# A minibinder against a tyrosine patch on thioredoxin

A tyrosine on a helix of the target lies beneath several side chains of the binder's β-sheet, with an arginine and a second tyrosine about one turn along. The target is a thioredoxin from Lactobacillaceae, and the binder is an 83-residue miniprotein.

Target sequence: MKGGVHMAVLEVTDQNFADETGTGLTVTNFHATWCGSCQMMTPIISKLAEEMNGTVKFANMDMDQNPYVARYYGIKSLPTMLVRRDGKVVKIIVGVRSVSRLRAEIKQLE

Starting binder: MKIKSKFGVEIDVSGFTRREVRRLLRLVERAAREYPDDEVEDIELFRNGDYLEALATLKSPDGTKHVFVIKIKGEKAEIIRIA

Structure prediction before any mutation:
């Protein structure tokens, strides 16, 4: 157990995505209710958000309810993690990742 | 059918009237005013139900992109920055 209380990762929308994820190194986890494997990513994203608090910002985004960001970035399969630095795409990670694998991929981009 | 817009980019206007295109591009111009050093890089037009829509990509001199969705239904219009 790390550091007490687990904080909920922000669920972003088409309206606030730019403002919430436009600066620094950010990871946006795209999901939808029809995506069974997306549920595996929820605790993984939460764990890394706690570990990397202050250096990487994590967000979740439902692509059915928020189609425009997903359309712009060409998100076609789920789960997908979109990694941006200061709003510019640095990596797109498609498919489920373990916590250790996702941590390693993000660390390479710091 | 593609046209060259006043922004210097080629736009596919197939399925849109001249008036509809003009309305959408006027709103792109309004969005672009928030980033006066940016150039319009791309504009895509589409319909979504009763909405006329545009996806406009602006590019800053440093390579940063600002992306807007324009939505029009009847007299109502909305501009959303999505990136």
């Amino acid at each position: 157990m790390k550091g007490g209380v687990h904080m909920a990762v922000l669920e972003v929308t088409d309206q606030n995505f730019a403002d919430e994820t436009g600066t620094g190194l950010t990871v946006t986890n795209f999901h939808a209710t029809w995506c069974g494997s997306c549920q595996m990513m929820t605790p993984i994203i939460s764990k890394l958000a706690e570990e990397m608090n202050g250096t990487v910002k994590f967000a979740n985004m439902d692509m059915d309810q928020n189609p425009y960001v997903a359309r712009y970035y060409g998100i076609k399969s789920l789960p997908t993690m979109l990694v941006r630095r200061d709003g510019k795409v640095v990596k797109i990670i498609v498919g489920v990742r373990s916590v250790s694998r996702l941590r390693a991929e993000i660390k390479q981009l710091e | 059918m593609k046209i060259k817009s006043k922004f210097g980019v080629e736009i596919d206007v197939s399925g849109f009237t001249r008036r509809e295109v003009r309305r959408l591009l006027r709103l792109v111009e309004r969005a672009a005013r928030e980033y006066p050093d940016d150039e319009v890089e791309d504009i895509e037009l589409f319909r979504n139900g009763d909405y006329l829509e545009a996806l406009a990509t602006l590019k800053s001199p440093d390579g940063t992109k600002h992306v807007f969705v324009i939505k029009i239904k009847g007299e109502k219009a909305e501009i959303i920055r999505i990136a």

That central tyrosine is target Y68, and its neighbours are R71 and Y72. Target D14, Q15, A18 and D19 form an adjoining patch. All structures and binding effects here are computed, and none is measured. Each variant is built on and compared with the reference, the best design so far. Edits always name binder residues.

## Strand 6 and the neighbouring sheet

T57F/I82L changes T57 on strand 4, which grazes target Y72, and I82 on strand 6, which packs against target D14, Y68 and V69. Predicted affinity is much lower, and no reliable bound structure emerges. The added ring or the shifted branch of leucine may fit poorly, but the two cannot be separated.

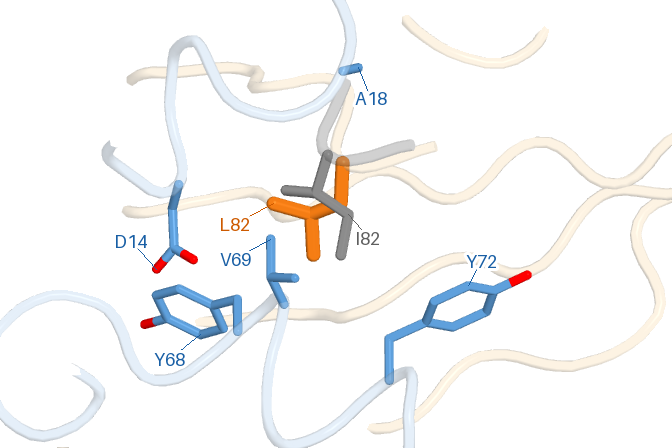
I82L beside target D14, Y68, V69 and Y72, with the old side chain gray, the new one orange and target residues blue. Each close-up shows one of several predicted models, with close polar atoms joined by dashes; the text goes by what most predictions agree on, which may be fewer bonds.

In E53Y/A83M, the outgoing E53 on strand 4 lies against target Y68 and hydrogen-bonds to it, while the terminal A83 brushes target A18 and Y73. The pair is expected to hurt badly. The binder's placement becomes uncertain, perhaps because these positions cannot take the extra bulk.

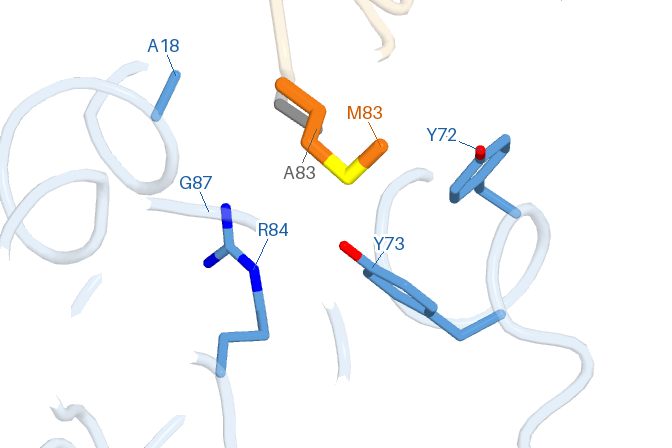
A83M with target A18, Y72, Y73 and R84.

I80V/A83E shortens I80, which rests on target Q15, and puts an acid in place of the alanine near target A18 and Y73. Predicted affinity is far lower, with no dependable model of the complex. Lost packing and the cost of partly burying a charge are both plausible causes.

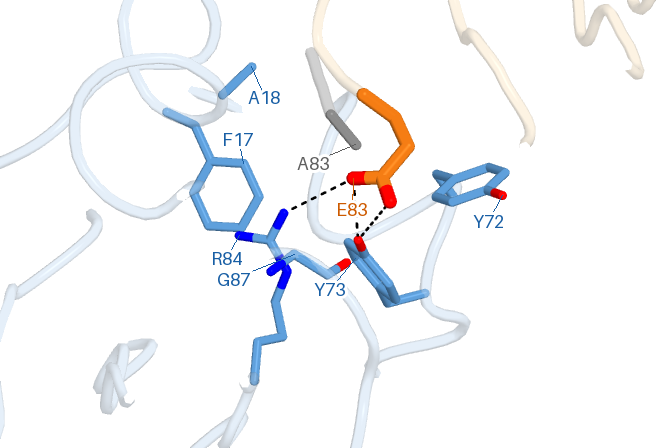
A83E among target F17, A18, Y72, Y73 and R84.

E44N/R81E alters the salt bridges from E44, on strand 3, to target R71 and from R81 to target D19. This is expected to hurt, and the binding geometry is unresolved. Asparagine cannot form a salt bridge, and glutamate would probably repel D19, so either edit could contribute.

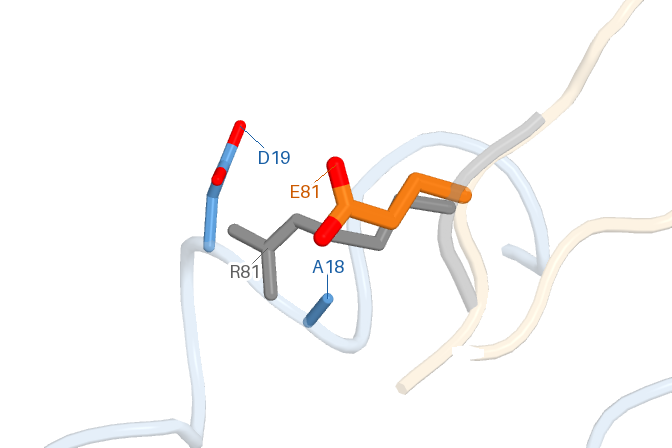
R81E next to target A18 and D19.

I80M/I82M replaces the isoleucine on target Q15 and the one on target D14, Y68 and V69. Predicted affinity is much lower, and the binder finds no convincing position. Methionine is also hydrophobic, but its longer, more flexible chain may be a poor substitute for a compact, strand-favouring isoleucine.

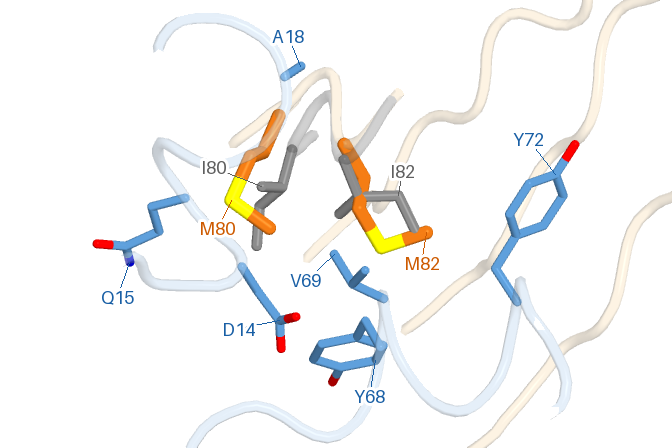
I80M and I82M facing target D14, Q15, Y68, V69 and Y72.

N48Q/I82V lengthens N48, in slight contact with target Y68 from strand 3, and trims the isoleucine over target D14, Y68 and V69. Predicted affinity is lower, and the docked structure is unreliable. Valine keeps the β-branch but may leave a gap, though the glutamine could also be responsible.

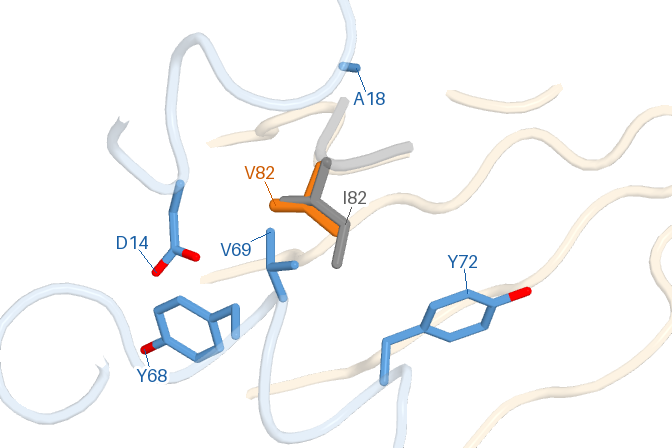
I82V with target D14, Y68, V69 and Y72.

## The aromatic centre and the charged rim

F46R/T64E removes the strand 3 ring that lies on target Y68 and R71, along with a threonine that skims target K88. Predicted affinity is about the same. R46 packs against target R71 despite their like charges, E64 has no lasting partner, and binder I82 gains contact with target Y72. Arginine's flat end can stack on another arginine, which may partly make up for the ring.

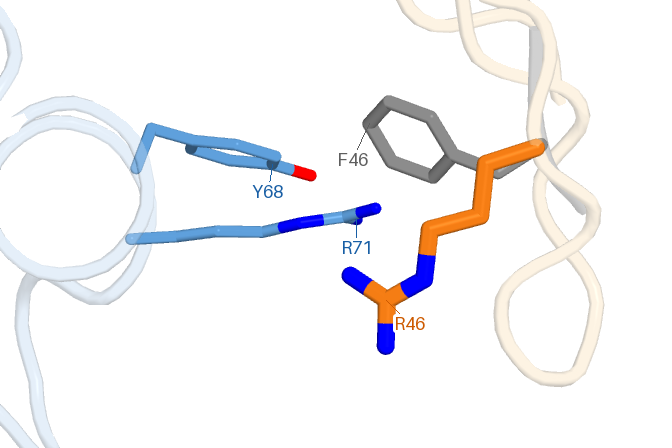
F46R beside target Y68 and R71.

E44D/A83E shortens the acid paired with target R71 and replaces the alanine bordering target A18 and Y73. It is expected to hurt severely. No trustworthy complex is modelled, so there are no contacts to explain the loss. A83E has now appeared in two unfavourable pairs, which casts suspicion on it.

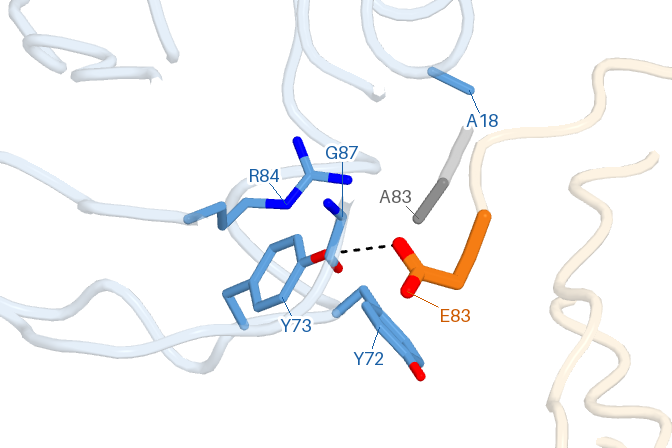
A83E near target A18, Y72, Y73 and R84.

K65L/R81L puts leucines in place of K65, which lightly touches target Y72 from strand 5, and R81, the partner of target D19. Predicted affinity is lower, and the bound arrangement is unclear. As with R81E, losing the positive charge opposite D19 is a plausible cause.

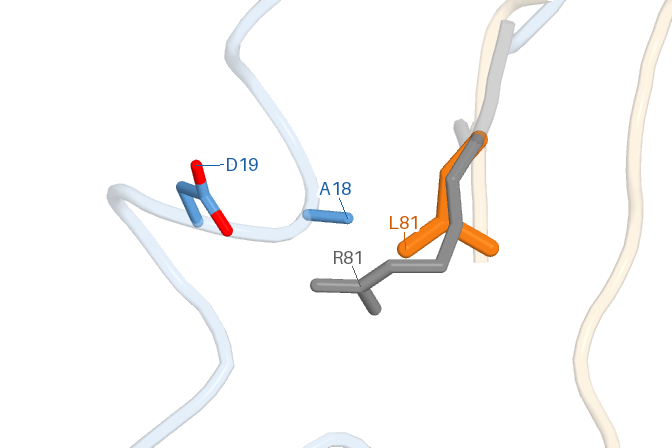
R81L opposite target A18 and D19.

## Outlying positions and the binder's terminus

L25E/Y51W edits helix 1 and strand 4 at positions with no persistent target contact. Predicted affinity is higher, and this variant becomes the reference. Neither new side chain engages the target steadily, so the contacts do not explain the gain. An indirect effect on the binder's fold is possible.

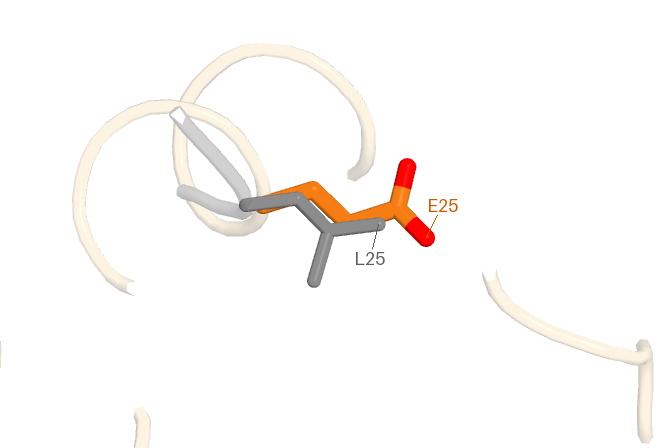
L25E, with no target residue close enough to be drawn.

E44D/A83E returns on the new reference, again changing the partner of target R71 and the alanine by target A18 and Y73. The pair is expected to hurt. This time the contacts can be read: D44 keeps the salt bridge, and binder L55 gains packing on target R71. E83 hydrogen-bonds to target Y73 and pairs with target R84. These polar contacts may not repay the cost of stripping water from the glutamate.

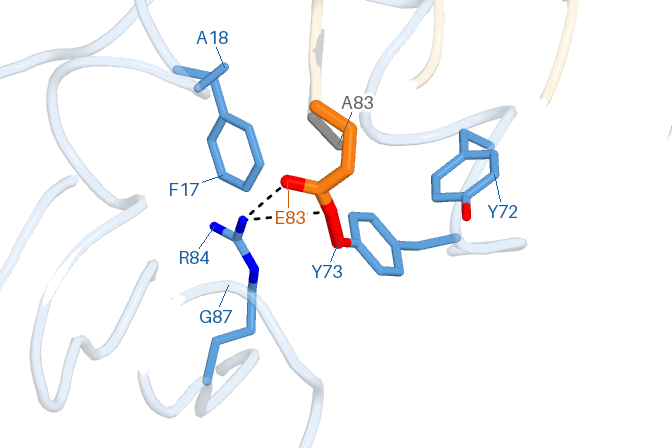
A83E surrounded by target F17, A18, Y72, Y73 and R84.

## The sheet over target R71 and Y72

E44D/L55I combines the shorter acid opposite target R71 with an edit to L55, which packs on target Y72 from strand 4. Predicted affinity is higher, and both edits enter the reference. D44 retains the salt bridge, and I55 packs on R71. The β-branched isoleucine may steady the strand while supporting the arginine's hydrocarbon stem. Since E44D is shared with the previous variant, the difference between them lies at positions 55 and 83.

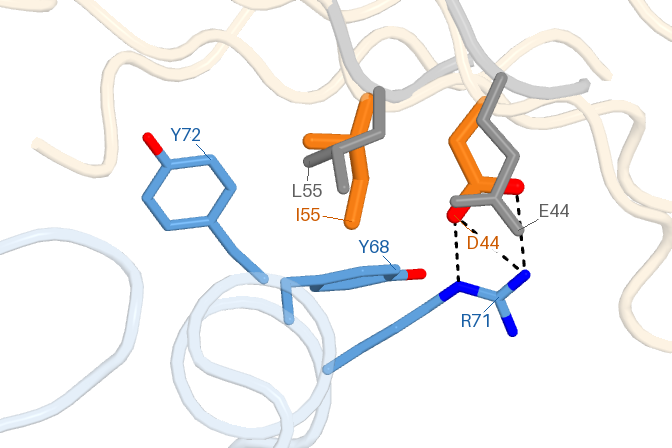
E44D and L55I with target Y68, R71 and Y72.

N48H/I55V changes the asparagine at the edge of target Y68 and shortens the isoleucine on target R71. Predicted affinity is lower. H48 has no stable contact, and V55 only grazes R71. Binder D44 loses its salt bridge, and F46 loses its packing on Y68 and R71. Binder E53 now pairs with R71, while R81 and I82 gain packing on target A18 and Y72, respectively. These gains apparently do not offset the disruption at the centre.

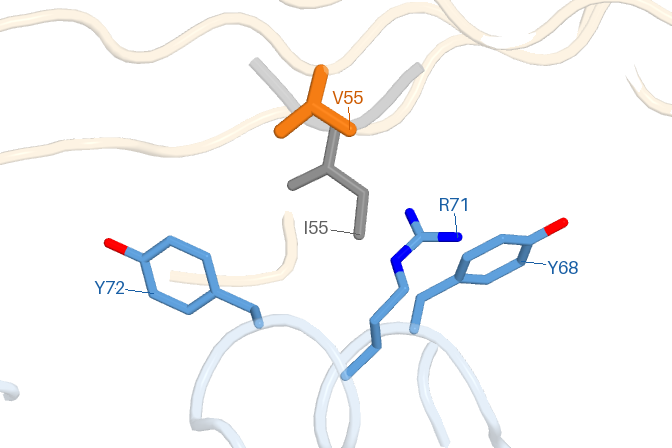
I55V near target Y68, R71 and Y72.

I55L/A83G restores leucine where isoleucine meets target R71, and removes the methyl group that brushes target A18, Y73 and R84. The combination is expected to hurt greatly. L55 packs on both R71 and Y72, while G83 keeps only a faint contact with A18. Leucine's broader contact offers no explanation for the loss. Glycine may loosen the strand's end, and undoing L55I may also cost something.

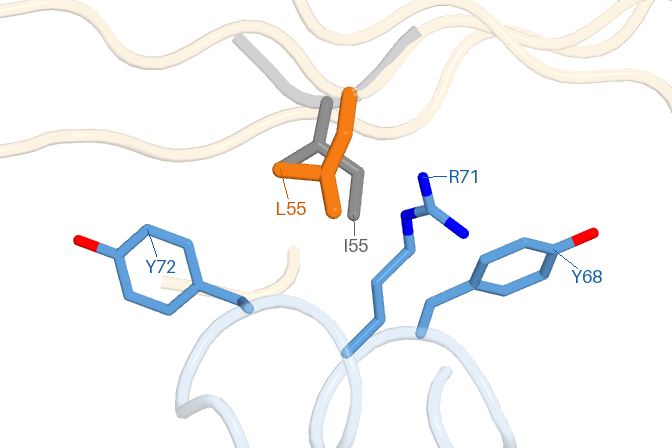
I55L against target Y68, R71 and Y72.

## Around target Y68

E53K/R81F reverses the charge of the glutamate hydrogen-bonded to target Y68 and replaces the arginine paired with target D19. Predicted affinity is far lower, and the complex cannot be modelled with confidence. Lysine may be repelled by nearby target R71, and phenylalanine cannot balance the charge of D19.

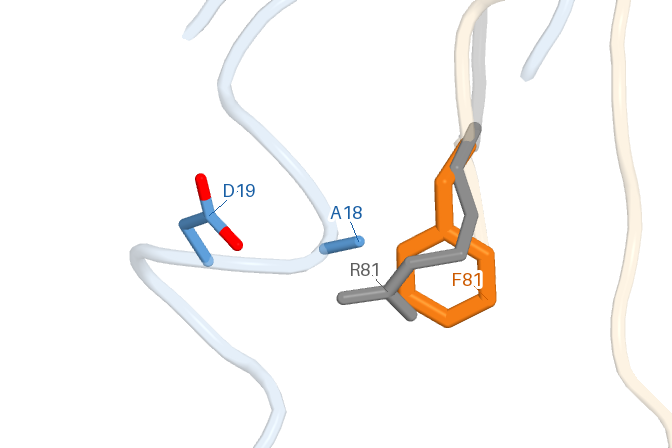
R81F beside target A18 and D19.

D50E/E53A lengthens a loop residue with no regular target contact and cuts back the glutamate that packs on and hydrogen-bonds to target Y68. Predicted affinity is much higher, and both edits are carried forward. E50 still has no steady partner, and A53 only skims Y68, but binder N48 now hydrogen-bonds to that tyrosine. Binder I82 trades its packing on target D14 and Y68 for Y72. Alanine may let the sheet settle closer, with a neutral amide taking over the hydrogen bond, although a contribution from D50E cannot be excluded.

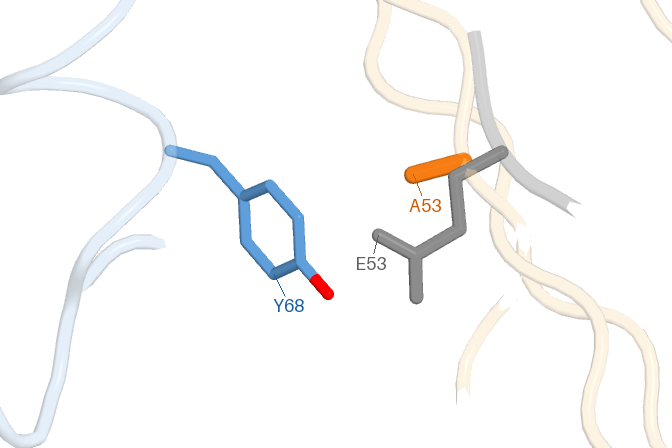
E53A next to target Y68.

F46R/V67Y replaces the ring on target Y68 and R71 and enlarges V67, which packs on target Y72 from strand 5. This is expected to hurt badly, and no credible binding mode is found. F46R was tolerated earlier, so crowding by the new tyrosine is a reasonable suspect. However, the reference has since changed and may depend more on F46.

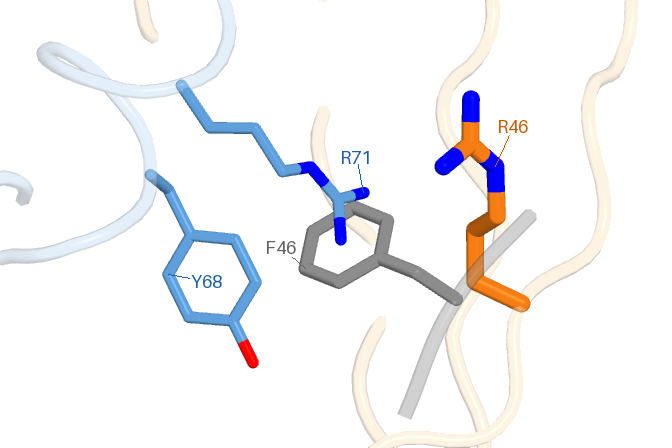
F46R with target Y68 and R71.

F46L/I55T edits the phenylalanine on target Y68 and R71 and the isoleucine, which in this reference packs on both R71 and Y72. Predicted affinity is much lower, and the binder's position is uncertain. Leucine lacks a flat aromatic face and threonine is smaller and polar, so together they probably weaken the central packing.

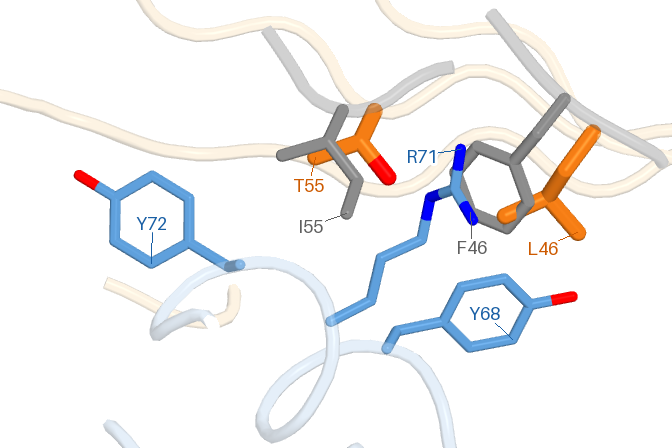
F46L and I55T over target Y68, R71 and Y72.

## What the target wants from a binder

The best design carries L25E/E44D/D50E/Y51W/E53A/L55I. Its predicted affinity is much higher than that of the starting binder, and its interface is modelled with confidence.

Final binder: MKIKSKFGVEIDVSGFTRREVRRLERLVERAAREYPDDEVEDIDLFRNGEWLAAIATLKSPDGTKHVFVIKIKGEKAEIIRIA

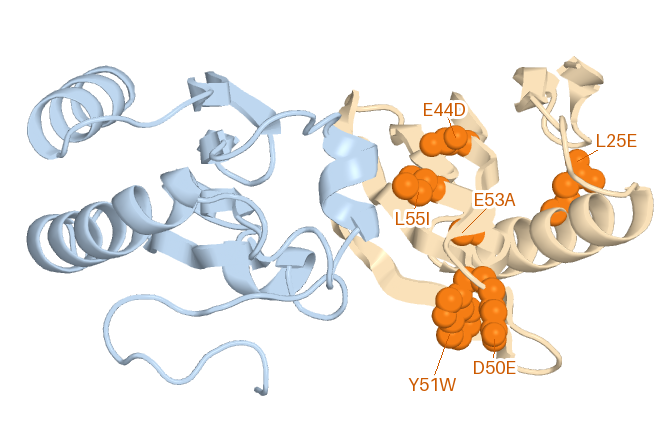
The whole final complex, with the target pale blue, the binder pale orange and side chains that differ from the start as orange spheres.

The predictions favour a compact, largely hydrophobic sheet over target Y68, R71 and Y72. Binder F46 covers Y68 and R71, I55 supports R71 and Y72, and V67 meets Y72. Binder V69 and K71 also pack on Y68, though neither is varied. Near that tyrosine, the favoured combination is a small residue at 53 and an asparagine at 48 for the hydrogen bond.

At the rim, the predictions favour an acid at 44 facing target R71 and arginine at 81 facing target D19. Isoleucine suits 80, on target Q15, and 82, on target V69 and Y72. Alanine is the preferred terminal residue.

Every variant that alters 80, 81, 82 or 83 has lower predicted affinity, as do those with a smaller residue at 55 or an added aromatic ring at 53, 57 or 67. These changes are best avoided, bearing in mind that each comes paired with another edit and cannot be blamed alone.